How does a protein get a grip on a surface made largely of methyl groups? The target is a nuclear transport factor 2 family protein from Sphingomonas, possibly one domain of it, and the site is an alanine-rich helical face bordered by phenylalanines and arginines. Alanine offers no charge to pair with and no side-chain hydrogen bond, so a partner has little to recognize there but shape.

The target sequence: MTDTGDHILDRFYGALSRGDVVAVMACCTADVRVWHGFDRILQNRAAAAAGYAAFVAAFPERVVAAVDRQPTPGGCVQQFVLAVRTATGDRRAWPVCIVVRLEDGLIARLDEYVERGASFTPEGALTATCDIEPG

The starting design, a 72-residue minibinder: SDSEYYLYVLKEDGSVLKLPITDDIDLSVIGDDYYAVALVTDPEYIDEILEKLAEYGISEDKVAKIPASEYQ

Predicted structure:
Amino acid sequence: MTDTGDHILDRFYGALSRGDVVAVMACCTADVRVWHGFDRILQNRAAAAAGYAAFVAAFPERVVAAVDRQPTPGGCVQQFVLAVRTATGDRRAWPVCIVVRLEDGLIARLDEYVERGASFTPEGALTATCDIEPG
Amino acid sequence: SDSEYYLYVLKEDGSVLKLPITDDIDLSVIGDDYYAVALVTDPEYIDEILEKLAEYGISEDKVAKIPASEYQ
């Protein structure tokens, strides 16, 4: 039996949290597409990488918390909280839902749904476990 | 001198160059070893800046367009 705790999205968001955009993109297929509901722009691999690089540069602390993932025939749906510290020290978090398609165990498509105007301020230190809204 | 908008240039080695967007922006500092660019600006300026990037040789398919409000 393989260990069920080793998911590609855990590697993806672990890399994003530590700011390693090369490792983030290594979790993706060569032809990956990333899409966000707030702008409805379908990003190719290069644009997605640039977007993650900008995110990492703009938010010096990044945490993915309260992960709840459900398998689908082609990949999974994941709900989580994305929490950040801004460069000015402010703290901001969002509940996020992604729909992911996998090919050969890598992310081929990632569609992100987030209500950008519904951010909240997480309690306490930014951690993956206890100071973020319920999950 | 008071730009609130930035280009974030992802280089081939994984490093990131942060450039403030000003009227006098010098795109030559990007060099030839970039992989992709994130354009963080207000939507009304996107097309103008994309034109400058294209004149430099950076096609839109290498550009992520990000509303500056996401970083406030």

The binder lays its strands across the target helix running from R45 to A58, while its C-terminal tail reaches the target's F59, R92 and R116. It is our first lead, and every mutation is made in the binder. All structures and outcomes here come from computation, with no experiment behind them.

What happens with A64→E, in the binder's fourth strand? The model makes this design far less likely to bind. A64 rests against the target's A47, and with glutamate there is no reliable bound arrangement. A long, charged side chain probably fits poorly where a methyl group sat.

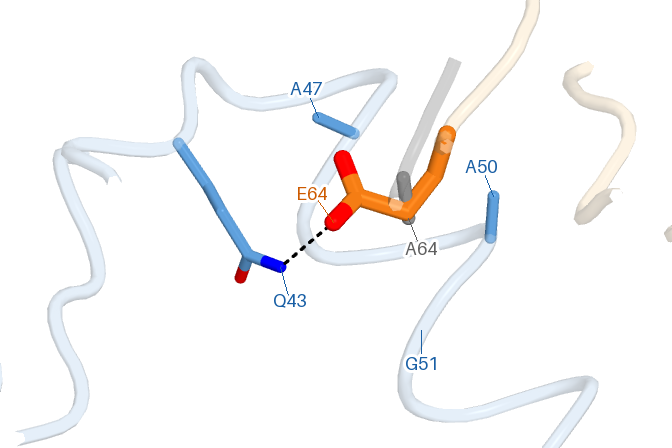
A64→E beside target Q43, A47, A50 and G51, with the old side chain gray, the new one orange and the target's residues blue. These views use one predicted model apiece and draw its polar contacts as dashes; some don't hold up in repeat predictions, and the text doesn't count them.

What about L10→F, K65→E and I66→N together? Predicted binding becomes far less likely. L10, in the first strand, covers the target's A49 and A53; in the fourth strand, K65 grazes target D39 and I41, and I66 grazes target G51 and A54. The variant cannot be placed with confidence. Added bulk, an acid near D39 and lost hydrophobicity are all possible causes.

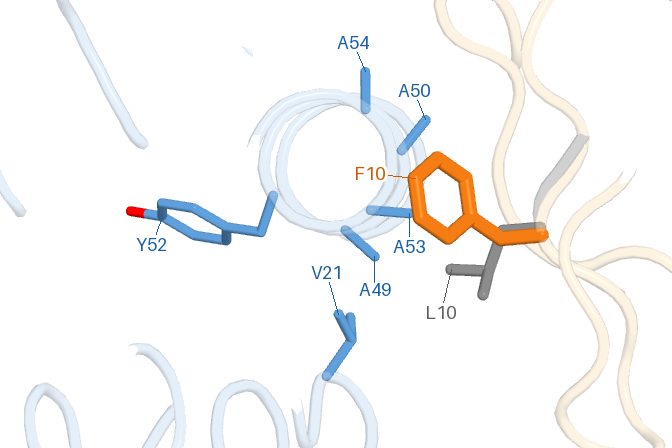
L10→F, laid onto the earlier design's pose, near target A49, A50, Y52 and A53.

And L10→I alone? This too is far less likely to bind, by the model. Leucine's packing on target A49 and A53 gives way to an uncertain placement. Isoleucine is the same size but branches nearer the backbone, which suggests that shape matters here as well as hydrophobicity.

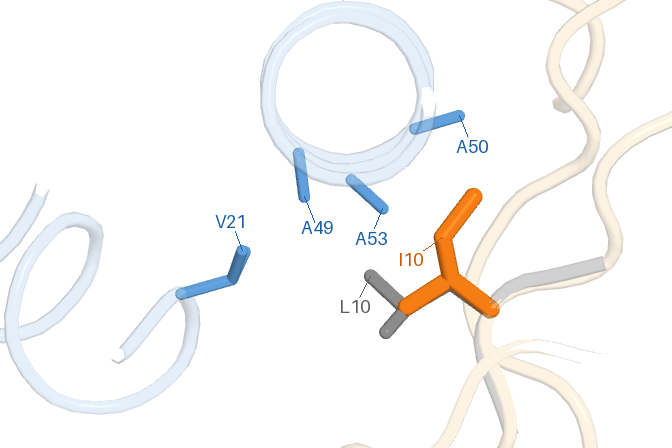
L10→I, laid onto the earlier design's pose, near target V21, A49, A50 and A53.

How does the design take Y8→H, Y35→E and E70→R? Its modelled chance of binding falls sharply. Y8, in the first strand, lies on target A54 and A57, and Y35, in the third, on A46 and A49. In the tail, E70 touches target F38 and forms a salt bridge with R116. No dependable complex remains. Arginine facing arginine is a plausible culprit, though this trial cannot separate the mutations.

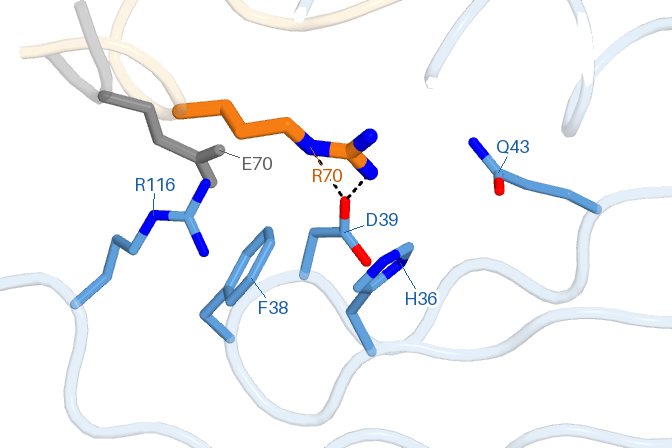
E70→R near target F38, D39 and R116.

Now what of A64→G? The model finds it much less likely to bind and settles on no pose. Glycine removes the methyl group that meets target A47 and makes the strand more flexible; either could explain the loss.

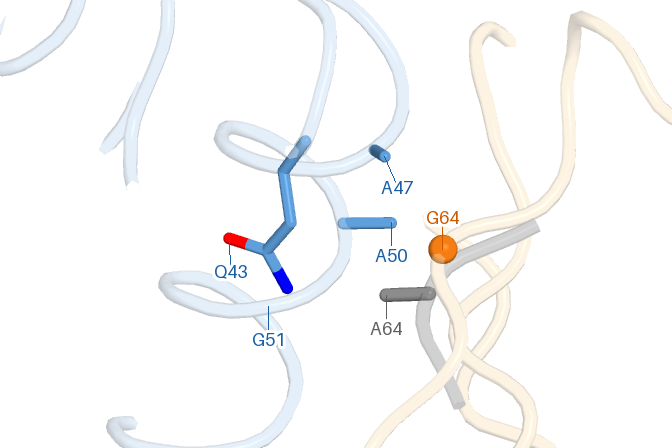
A64→G near target Q43, A47, A50 and G51.

What follows from Y35→L with K62→R? Binding is again far less likely in the prediction. Y35 covers target A46 and A49, while the loop residue K62 only brushes A46. Both mutations keep the broad chemical character, yet the docking becomes uncertain, and the contacts do not say which is responsible.

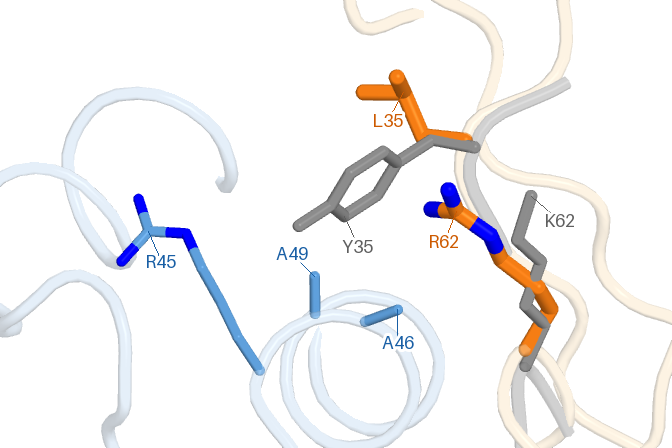
Y35→L and K62→R near target R45, A46 and A49.

What does Y71→F do in the tail? The design is more likely to bind, by the model, and becomes the current lead. Tyrosine packs against target A54, A58 and F59 and hydrogen-bonds to the backbone of F55. Phenylalanine gives up that bond, keeps the packing and extends it to F55. This nonpolar niche apparently suits a plain ring better than one carrying a hydroxyl.

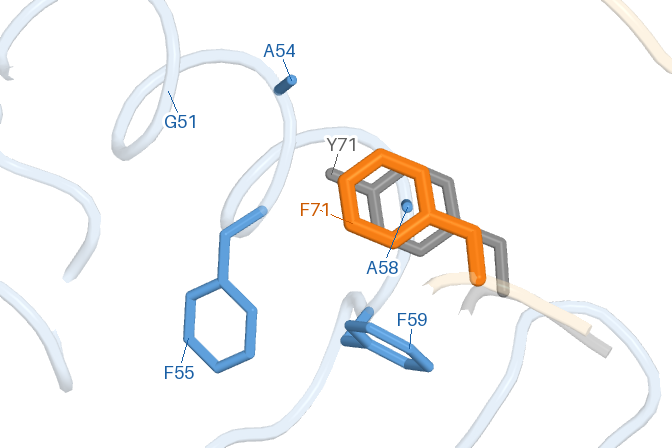
Y71→F among target A54, F55, A58 and F59.

Suppose we combine E70→Y with F71→Y? The result is far less likely to bind than the current lead, the model says, and has no trustworthy pose. E70 touches target F38 and holds R116 by a salt bridge and a backbone hydrogen bond; F71 fills the niche by target F55 and F59. Since the starting design docks with Y71, suspicion falls mainly on losing the acid.

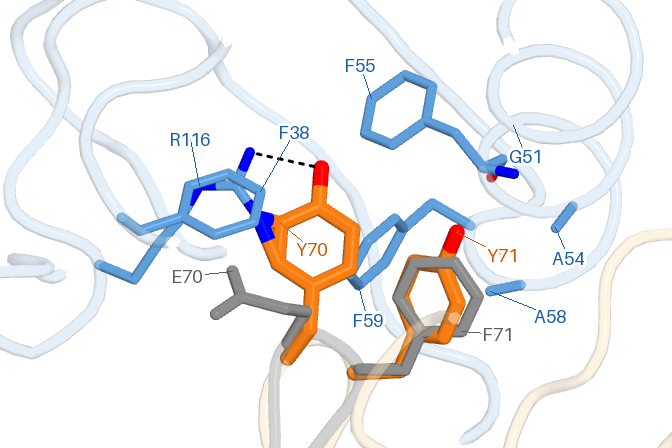
E70→Y and F71→Y near target F38, F55, F59 and R116.

And if F71→Y comes with A38→L? The predicted likelihood of binding drops steeply. The binder's A38, in the third strand, sits directly on target A50, and F71 on A54, F55, A58 and F59. The model now finds no convincing fit. Leucine may prop the sheet away from the helix, although the restored hydroxyl could add to the cost.

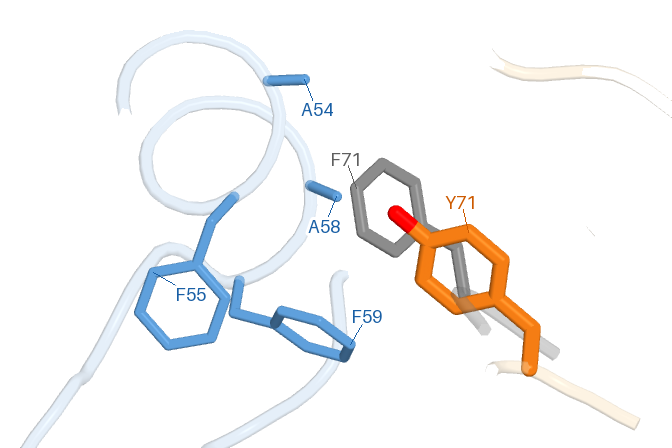
F71→Y, laid onto the earlier design's pose, near target A54, F55, A58 and F59.

What does Y35→D do by itself? By the model, it leaves the design far less likely to bind. The ring lies over target A46 and A49, whereas aspartate keeps no steady contact. In this design, lost packing may be the cost, or aspartate's poor suitability for strands.

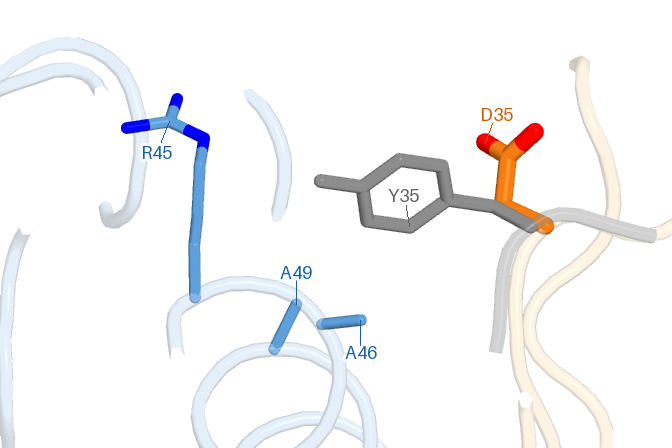
Y35→D near target R45, A46 and A49.

How about A36→G with K62→V? The pair makes binding more likely in the model, and both mutations pass into the current lead. In the third strand, A36 presses on target A46, while glycine only skims A46 and A50. Valine packs on A46, which lysine hardly reached. Elsewhere, the binder's L10 gains target A50 and its P67 gains target F38. Perhaps the sheet settles closer to the helix, but neither mutation is tested alone here.

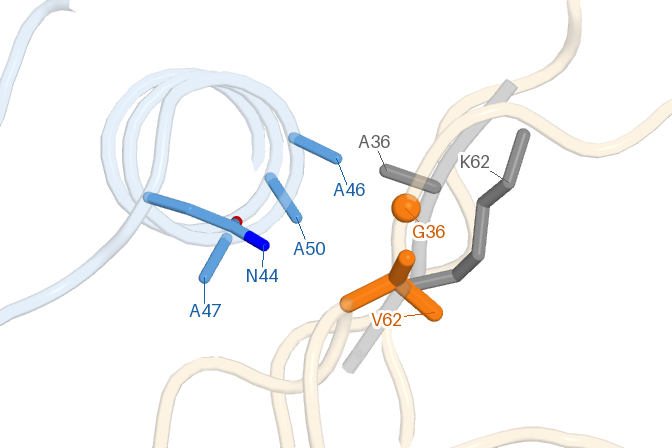
A36→G and K62→V near target N44, A46, A47 and A50.

What do Y8→M, Y35→E and Q72→L do together? This design is more likely to bind, by the model, and takes over as the current lead with all three. Methionine keeps target A54 but lets go of A57. Y35, which by now packs on target R45, A46 and A49 and hydrogen-bonds to R45, becomes a glutamate that merely grazes them. L72 makes a backbone hydrogen bond to target R92, where Q72 had ceased to hold a steady contact. Meanwhile, the binder's L10 loses target A53, and its P67 and E70 lose target F38.

With so much packing lost, the contacts do not readily explain the gain. They do show that position 35 can do without a ring in this setting, and that Y35→E, part of an earlier unfavorable combination, can fare differently in other company.

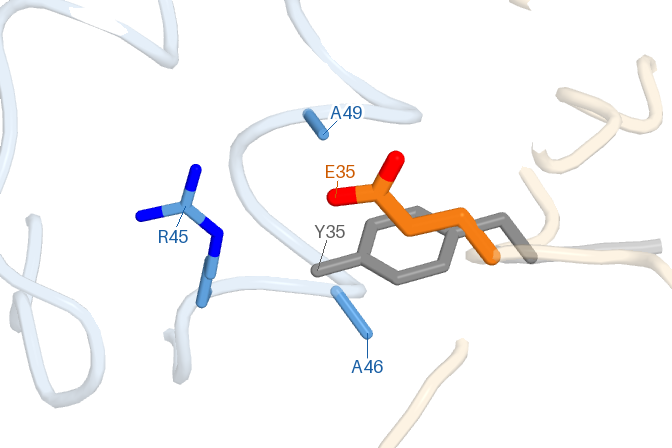
Y35→E near target R45, A46 and A49.

What happens with G14→I and V37→W? The model rates binding far less likely and cannot seat the binder reliably. G14, in the second strand, lightly touches target V22, and V37, in the third, lightly touches target A50. Tryptophan could crowd its surroundings, or isoleucine could strain a backbone suited to glycine.

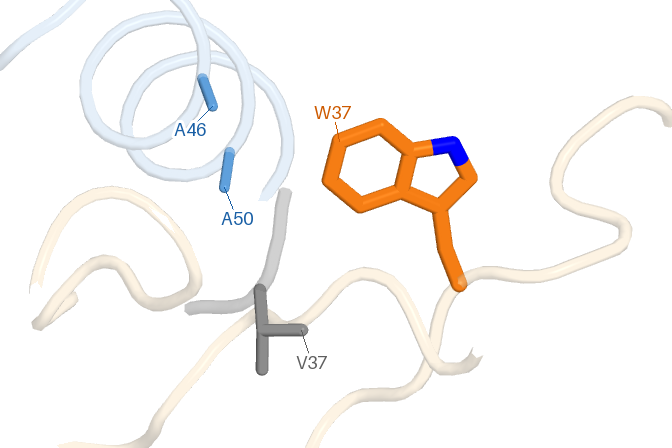
V37→W, laid onto the earlier design's pose, near target A46 and A50.

What if V62→K puts the lysine back? The design is about as likely to bind, by the model, and the current lead keeps valine. Lysine now packs on target A46 as valine does, and the binder's D61 gains a hydrogen bond to target N44. Valine seems dispensable, hinting that A36→G mattered more in the earlier pair, though the background has since changed.

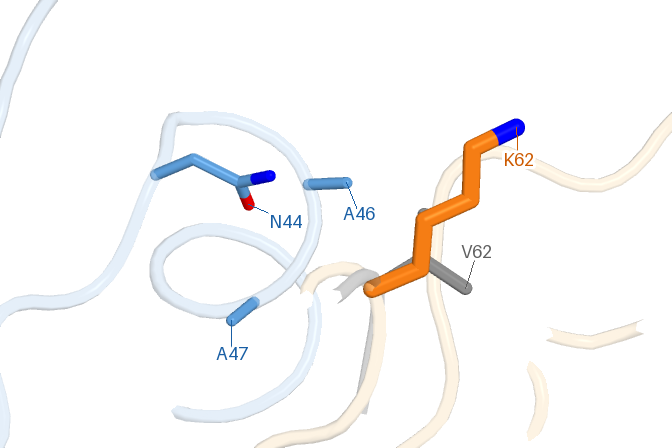
V62→K near target N44, A46 and A47.

What do G14→Y and V16→I bring to the second strand? The modelled chance of binding hardly moves, and neither is carried forward. Tyrosine packs against target V21, V22 and M25, where glycine only brushed V22; isoleucine, like valine, just reaches target A53. Extra contact need not mean a better design. Position 14 evidently can take a large side chain, which makes V37→W the likelier cause of the earlier loss.

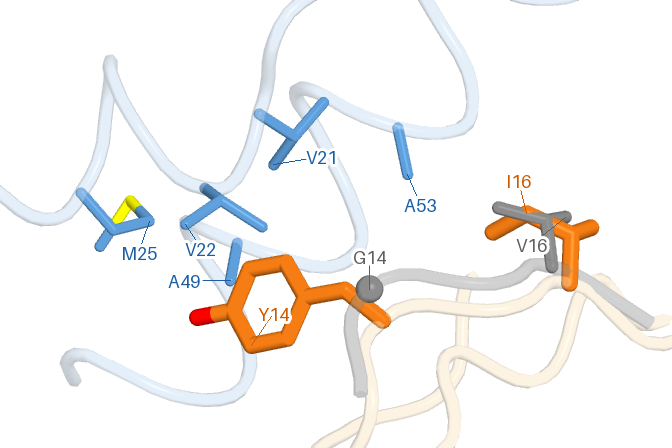
G14→Y and V16→I near target V21, V22, M25 and A53.

And A64→I? It is far less likely to bind, according to the model. Alanine's contact with target A47 gives way to no clear bound position. With glutamate, glycine and isoleucine all faring badly, this spot appears to have room for a methyl group and to need one.

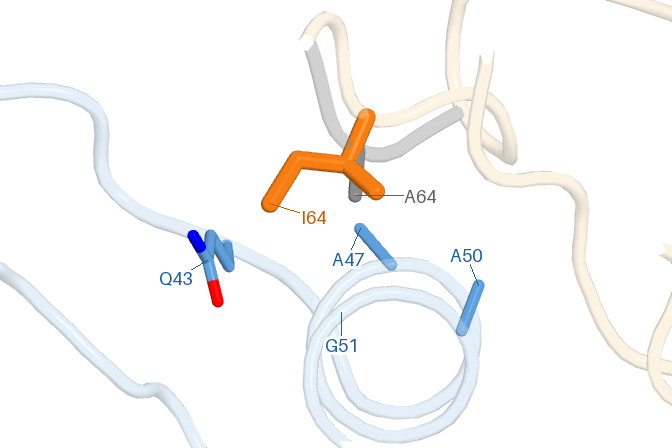
A64→I near target Q43, A47, A50 and G51.

The best design overall carries Y8→M, Y35→E, A36→G, K62→V, Y71→F and Q72→L. By the model it is far more likely to bind than the starting design, and its interface is predicted with confidence.

Its sequence: SDSEYYLMVLKEDGSVLKLPITDDIDLSVIGDDYEGVALVTDPEYIDEILEKLAEYGISEDVVAKIPASEFL

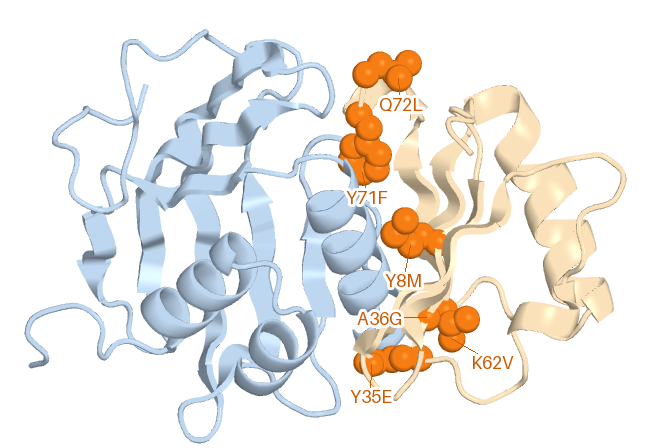
The whole final complex, with the target pale blue, the binder pale orange and the side chains that differ from the start as orange spheres.

So what does this target want? The predictions favor a close, low-profile sheet over its alanine helix: binder A64 on target A47, binder A38 on target A50, with glycine at binder position 36 and leucine at 10 covering target A49 and A50. In the tail they favor phenylalanine at 71, against target A54, F55, A58 and F59, and an acid at 70 to pair with target R116. Backbone hydrogen bonds from binder 61 and 72 to target N44 and R92 complete the predicted interface.

Binder positions 8, 14 and 62 appear more forgiving, and 35 depends on context, with aspartate faring badly. The predictions argue against replacing A64 or putting isoleucine at 10 and, less directly because other mutations came along, against bulk at 37 or 38 and against giving up the negative charge at 70.